A phenylalanine on a loop of the target, the D-aminoacyl-tRNA deacylase of Vairimorpha, sat among the aromatic side chains of the starting minibinder. The binder's first helix lay across this loop and the neighbouring surface, while its fourth strand ran alongside a target strand.

Target sequence: MRIVIQKVTNGKVLFKDEIIREINDGHIFYVGIAAEDTEEKLEEYKKWIIKFIEDTKQDALLLSQFTLFAQFNGKKPSFHNAKNNNEARKMFEKLVDEVKKNIKTKVESGLFGECLDIIYSSEAVETIYKDFNK

Starting binder: MRTYEIRLLSEEDADEDDPADAFELEAPRIDPAALVSFARAFAEEHGIVFTRAEVLDTDDEERVRGEVHFRRL

All structures and binding changes here came from computational prediction, and none was measured. Each design was made by editing the parent, meaning the best binder up to that point.

## Design 1

As a result of p.Phe38Glu, predicted affinity decreased sharply. In the parent, Phe38 on the first helix rested against target Ala70, Phe72, Pro77 and Phe79. The glutamate variant could not be placed reliably, probably because this nonpolar patch offered nothing to compensate a buried charge.

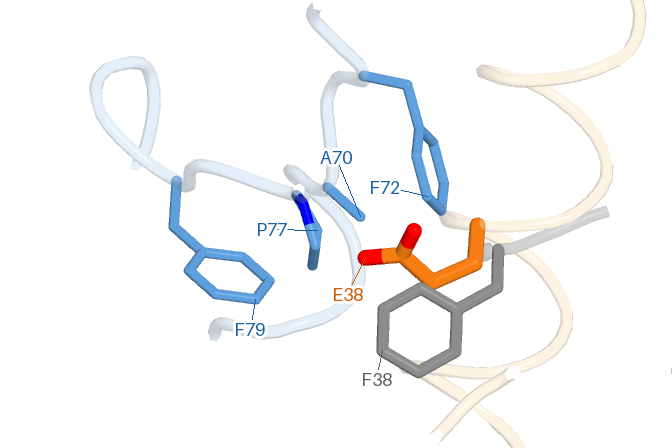
The p.Phe38Glu variant overlaid on the parent's pose, with the old side chain gray, the new one orange, and target Ala70, Phe72, Pro77 and Phe79 blue. Each close-up shows one of several predicted models, with close polar atoms joined by dashes; some don't hold up in repeat predictions, and the text doesn't count them.

## Design 2

Edit p.Ala33Met versus the parent: predicted binding was worse. Binder Ala33, early in the first helix, had fitted against target Val4, Tyr30 and Gln65. With methionine the binding geometry became uncertain, suggesting too little room for a long side chain.

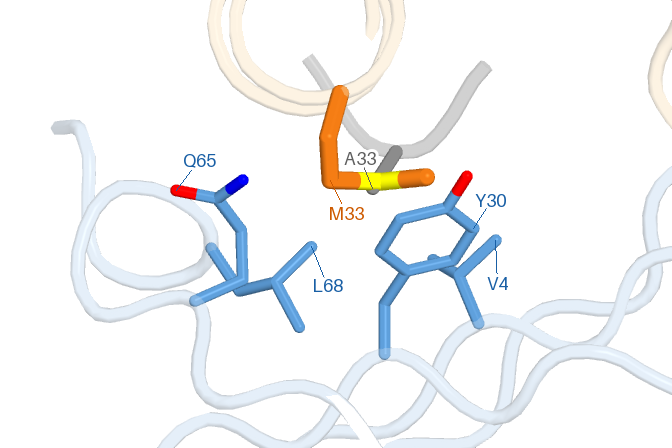
Edit p.Ala33Met beside target Val4, Tyr30, Gln65 and Leu68.

## Design 3

What p.Ser37Ala produced was essentially unaltered predicted binding, and the parent stayed. The helix serine had hydrogen-bonded to the backbone of target Thr67 and Leu68, whereas alanine kept only the packing against Leu68. Those hydrogen bonds apparently contributed little net benefit.

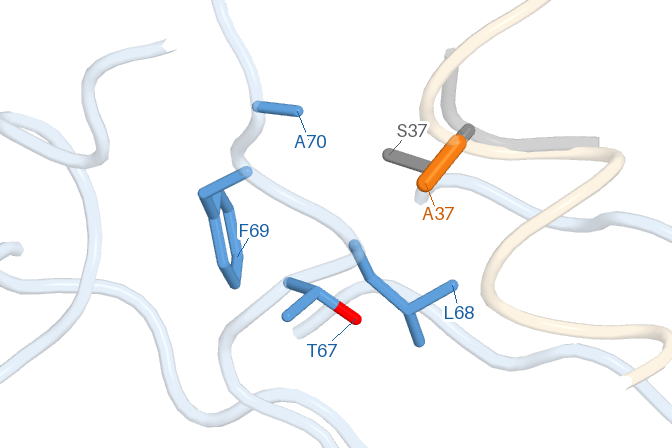
Edit p.Ser37Ala beside target Thr67, Leu68, Phe69 and Ala70.

## Design 4

Introducing p.Arg72Glu raised predicted binding. Binder Arg72, on the fourth strand, had no lasting partner, but glutamate lay against target Tyr129 and formed a salt bridge with target Lys134. Binder Leu73 also gained a backbone hydrogen bond to Tyr129, so the charge match plausibly secured the strand's end. This design became the parent.

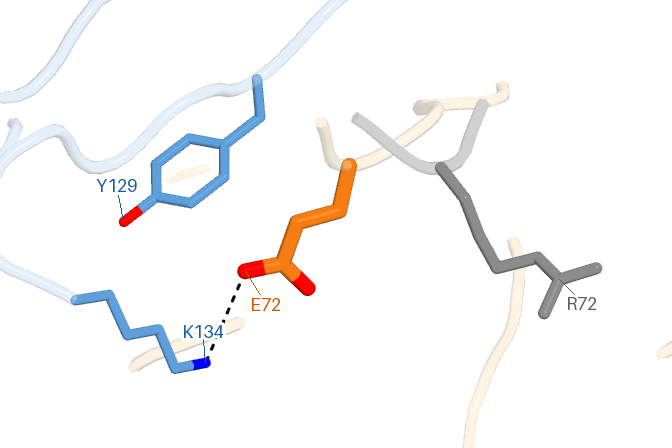
Edit p.Arg72Glu beside target Tyr129 and Lys134.

## Design 5

Under p.Ser37Val, p.His69Tyr and p.Phe70Leu, modelled affinity went down. Binder Val37 gave up the serine's hydrogen bonds and reached target Ala70, which binder Ala41 no longer touched. On the binder strand, Tyr69 kept the histidine's contacts, while Leu70 eased away from target Thr127. Branched valine may have nudged the helix, but this design could not separate the edits.

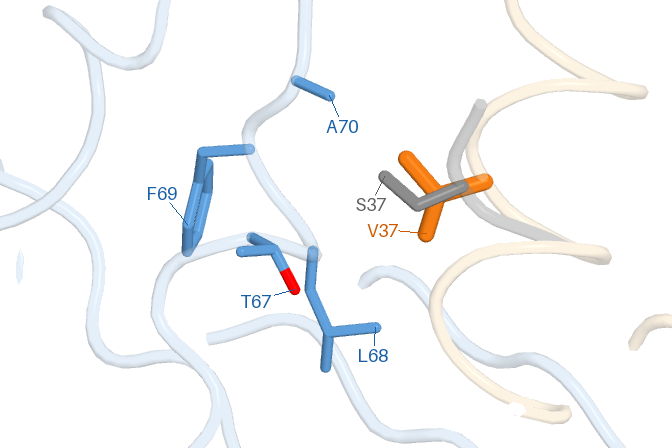
Edit p.Ser37Val beside target Thr67, Leu68 and Ala70.

## Design 6

The predicted outcome of p.Arg29Tyr, p.Ser37Met and p.His69Val was a large loss, with no dependable model of the complex. Binder loop residue Arg29 had formed a salt bridge with target Asp117, which tyrosine could not reproduce. Methionine may also have crowded target Leu68.

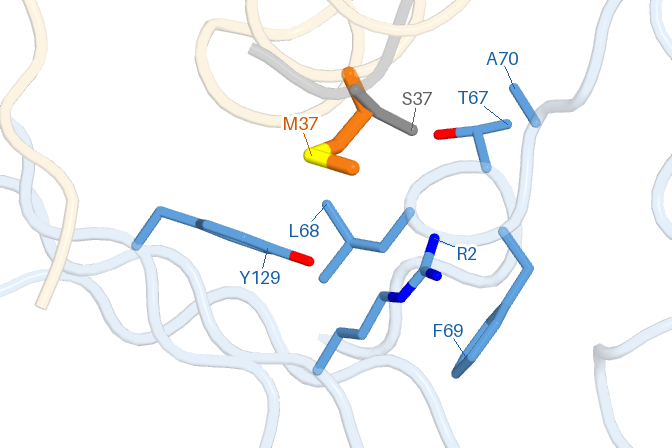
Edit p.Ser37Met beside target Thr67, Leu68 and Tyr129.

## Design 7

As a result of p.Arg40Ser, p.Glu67Asp and p.Glu72Asn, computed affinity fell steeply, and the binder's position was unresolved. Binder Arg40 and Glu72 had both leaned on target Tyr129, while Glu67 only grazed target Val125. Reduced packing and loss of the charge pair with target Lys134 were plausible causes.

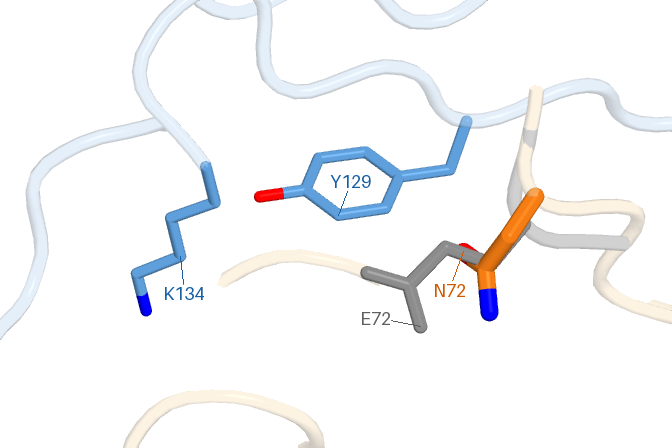
Edit p.Glu72Asn beside target Tyr129 and Lys134.

## Design 8

Edit p.Arg40Tyr versus the parent: predicted binding was far worse. Binder Arg40 had reached from the helix to target Tyr129, despite the nearby positive charge of target Lys134. Tyrosine removed that like-charge pairing yet gave no convincing complex. A rigid ring perhaps could not fit where the flexible arginine had.

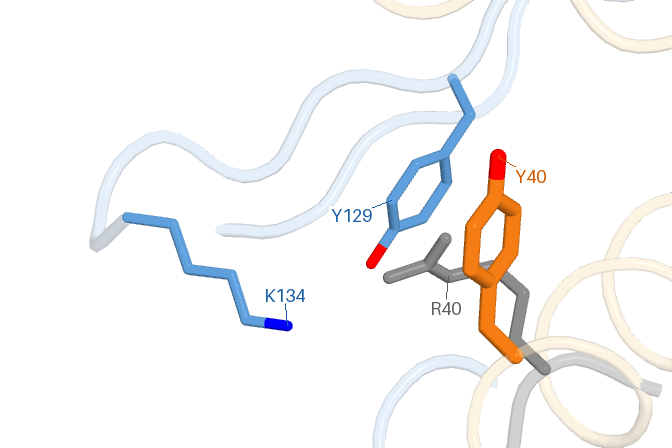
Edit p.Arg40Tyr beside target Tyr129 and Lys134.

## Design 9

What p.Pro32Val, p.Ser37His and p.Leu73Trp produced was much weaker predicted binding, without a trustworthy placement. Binder Pro32 had met target Gln6 and Tyr120, and terminal Leu73 had nestled among target Trp48, Ile128 and Lys130. Added bulk at binder positions 37 and 73, or losing proline at the helix start, could have been responsible.

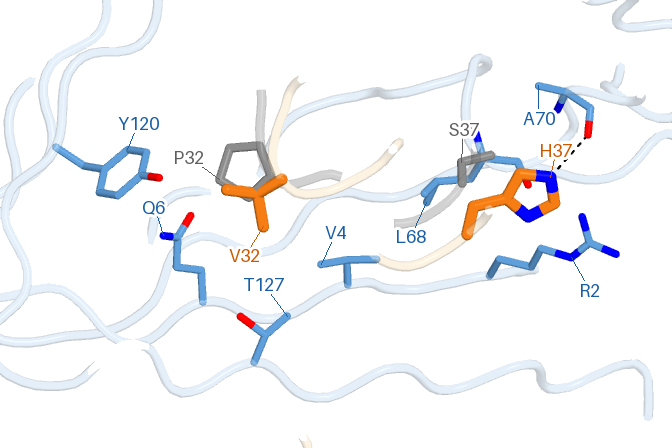
Edits p.Ser37His and p.Pro32Val beside target Gln6, Leu68, Ala70 and Tyr120.

## Design 10

Introducing p.Leu25Glu, p.Pro32Gly and p.Ser37Glu greatly lowered expected binding and left the bound arrangement in doubt. Binder Leu25, on the second strand, had only brushed target Phe72. Glycine may have loosened the helix start, and binder Glu37 would have brought a charge close to target Leu68.

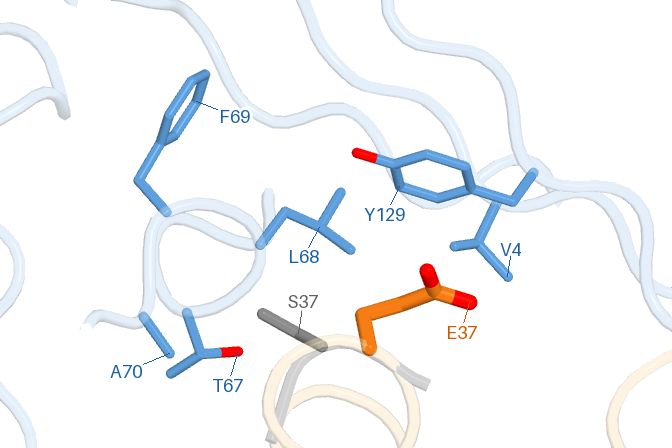
Edit p.Ser37Glu overlaid on the parent's pose, beside target Thr67, Leu68 and Ala70.

## Design 11

Under p.His69Phe, predicted affinity held about steady, and the edit was not kept. Phenylalanine preserved the backbone hydrogen bonds to target Val125 and Thr127 and the packing against Val125. This strand position seemed to work mainly through its backbone, accepting either ring.

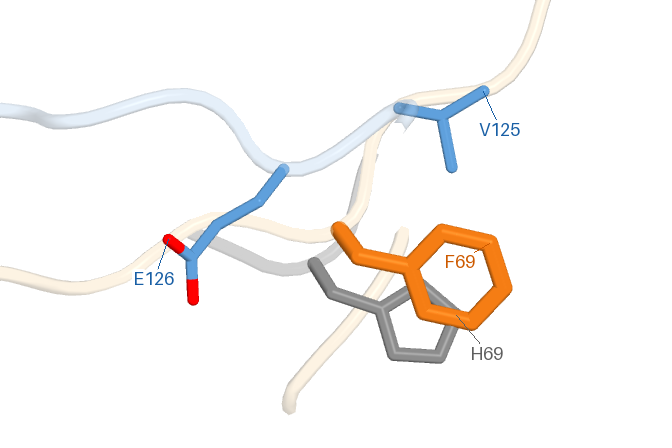
Edit p.His69Phe beside target Val125 and Glu126.

## Design 12

The outcome of p.Val36Ile, p.Ser37Val and p.Glu72Tyr was a large loss in modelled binding, and no reliable complex emerged. Binder Val36 had sat against target Val4 and Tyr129. Enlarging adjacent helix residues may have overfilled that space, while tyrosine forfeited the salt bridge to target Lys134.

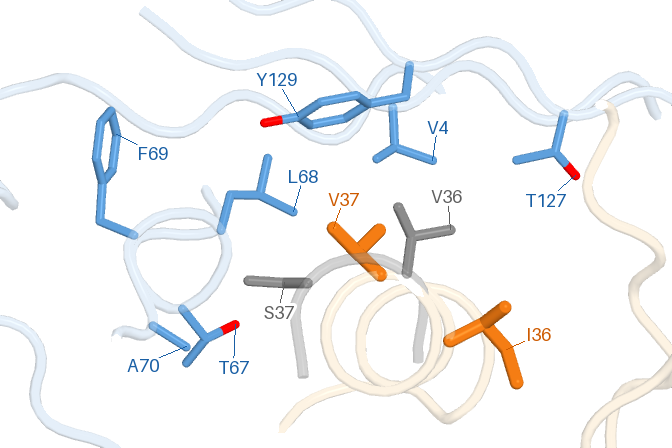
Edits p.Ser37Val and p.Val36Ile beside target Val4, Leu68 and Tyr129.

## Design 13

As a result of p.Leu25Phe, p.Arg29Tyr and p.Phe70Lys, predicted affinity dropped greatly. The edits removed the charged partner of target Asp117 and put lysine where a ring had met target Thr127. Either might have hurt, but the binder's placement was too uncertain to tell.

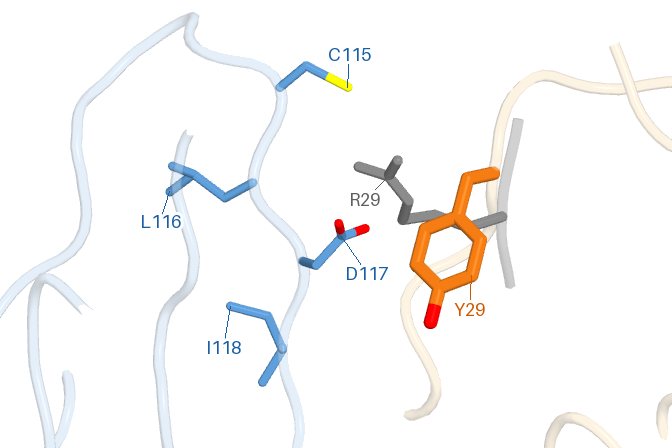
Edit p.Arg29Tyr overlaid on the parent's pose, beside target Cys115, Leu116 and Asp117.

## Design 14

Edit p.Phe70Leu versus the parent: predicted binding was better, and the edit was carried forward. Phenylalanine had pressed against target Thr127, whereas leucine only skimmed it and target Tyr129. Binder Arg71 gained packing against target Glu126, but binder His69 lost a backbone hydrogen bond to target Val125. These contacts did not clearly explain the gain. The result suggested that design 5 had suffered from its other edits or their combination.

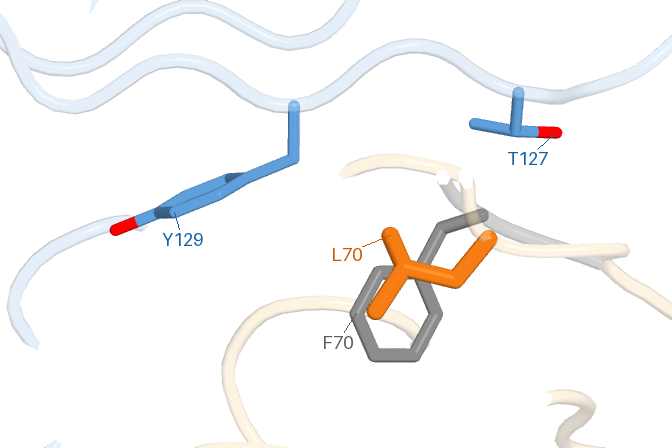
Edit p.Phe70Leu beside target Thr127 and Tyr129.

## Design 15

What p.Arg29Lys, p.Phe38Tyr and p.Val68Gln produced was far weaker computed binding, with no settled geometry. Lysine kept the charge facing target Asp117 but shortened the reach, tyrosine added a hydroxyl by the target's Phe72 loop, and polar glutamine replaced a valine touching target Thr127. No single edit could be blamed.

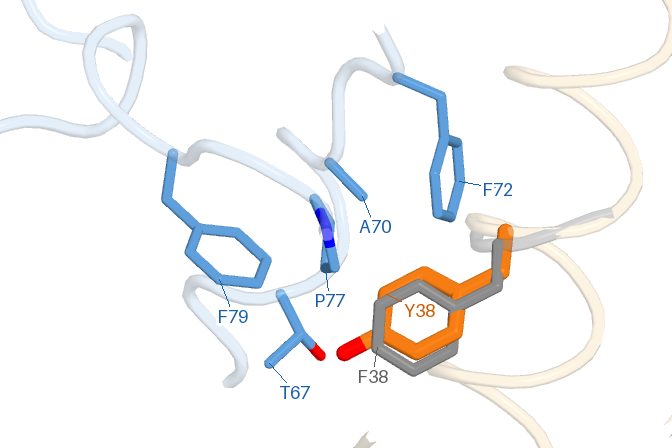
Edit p.Phe38Tyr beside target Ala70, Phe72, Pro77 and Phe79.

## Design 16

Introducing p.Arg71Glu lowered predicted binding. The backbone hydrogen bonds to target Thr127 and Tyr129 survived, but a negative side chain now lay near target Glu126, where arginine had rested. Charge repulsion was the likely cost.

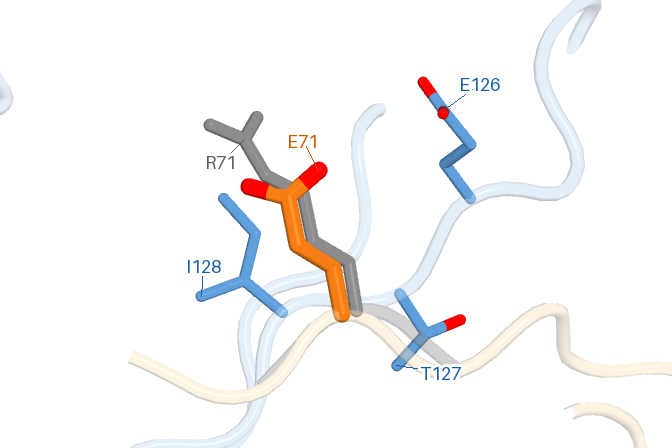
Edit p.Arg71Glu beside target Glu126, Thr127 and Ile128.

## Design 17

Under p.Phe42Ala, modelled affinity went down sharply. The helix alanine still touched target Phe72, but binder Phe23 lost contact with that ring, and binder Phe38 parted from target Phe79. The large side chain at position 42 probably supported the whole aromatic cluster.

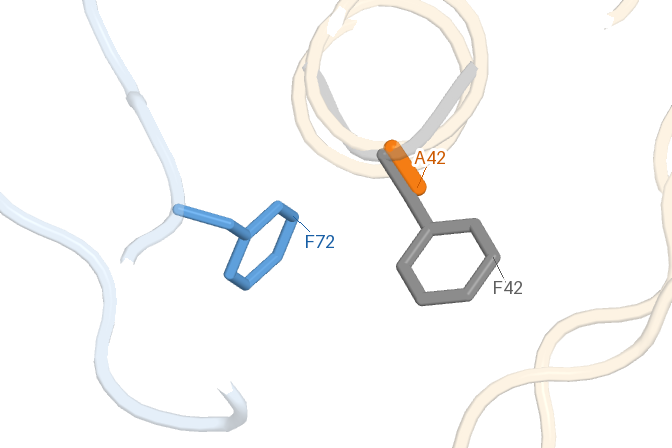
Edit p.Phe42Ala beside target Phe72.

## Design 18

The predicted outcome of p.Leu25Arg, p.Arg29Val and p.Val36Ala was a large loss. Neither Arg25 nor Val29 of the binder found a stable partner, and the salt bridge to target Asp117 disappeared. Binder Ala36 lost target Tyr129 and scarcely reached target Val4. A new salt bridge from binder Glu44 to target Lys134 evidently did not compensate.

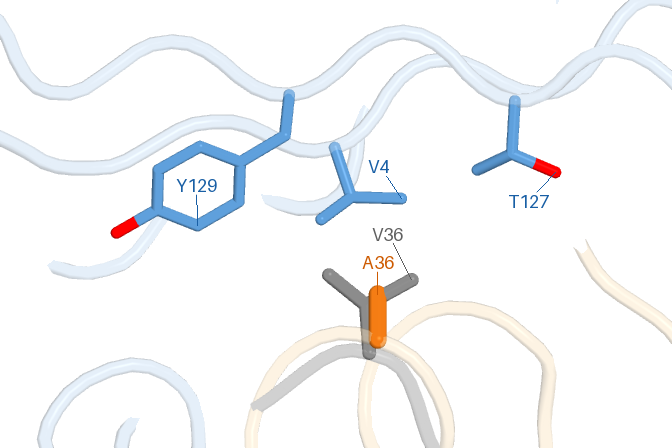
Edit p.Val36Ala beside target Val4, Thr127 and Tyr129.

## Design 19

As a result of p.Ser10Arg, p.Ala34Ser and p.Phe38Tyr, predicted affinity increased, and all were kept. Binder Ser34 hydrogen-bonded to target Thr67, which alanine had hardly reached. Binder Tyr38 retained the phenylalanine's contacts, and loop position 10 had no consistent target contact before or after. The new hydrogen bond was a plausible contributor, though no design isolated it.

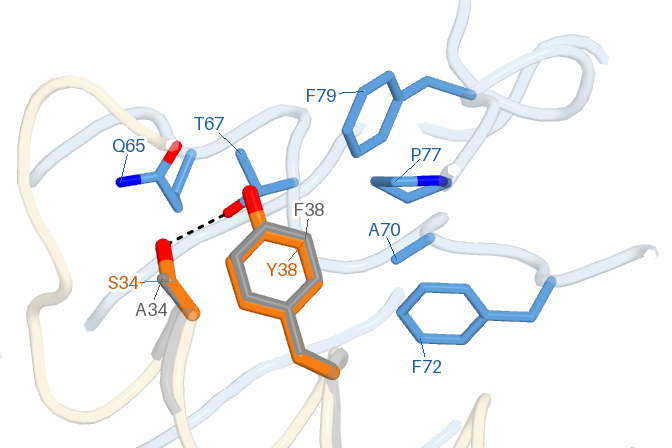
Edits p.Phe38Tyr and p.Ala34Ser beside target Thr67, Phe72, Pro77 and Phe79.

## What the predictions favored

Design 19 was the best overall, with a confidently modelled interface and far better predicted binding than the start. It carried p.Ser10Arg, p.Ala34Ser, p.Phe38Tyr, p.Phe70Leu and p.Arg72Glu.

Final binder: MRTYEIRLLREEDADEDDPADAFELEAPRIDPASLVSYARAFAEEHGIVFTRAEVLDTDDEERVRGEVHLREL

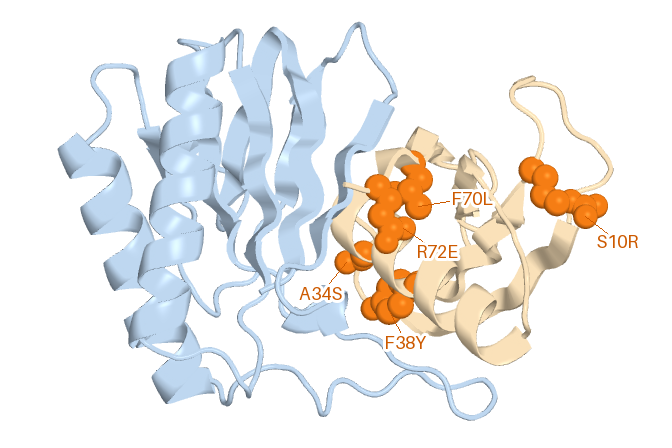
The final complex, with the target pale blue, the binder pale orange, and side chains that differ from the start as orange spheres.

On the binder's helix, the predictions favored aromatic rings at positions 38 and 42 against the target's Phe72 loop, small residues at 33 and 37, and arginine over tyrosine at 40. The best design also had Ser34 bonded to target Thr67, Val36 against target Val4, and loop Arg29 paired with target Asp117, although these positions were edited only in combinations.

Along the binder's fourth strand, they favored backbone pairing accompanied by matched charges: arginine at 71 for target Glu126 and glutamate at 72 for target Lys134. Leucine was preferred to phenylalanine at 70, and 69 accepted histidine or phenylalanine. The changes to avoid, by these predictions, were an acid at binder position 38 or 71, a long side chain at 33, tyrosine at 40, and removal of the ring at 42.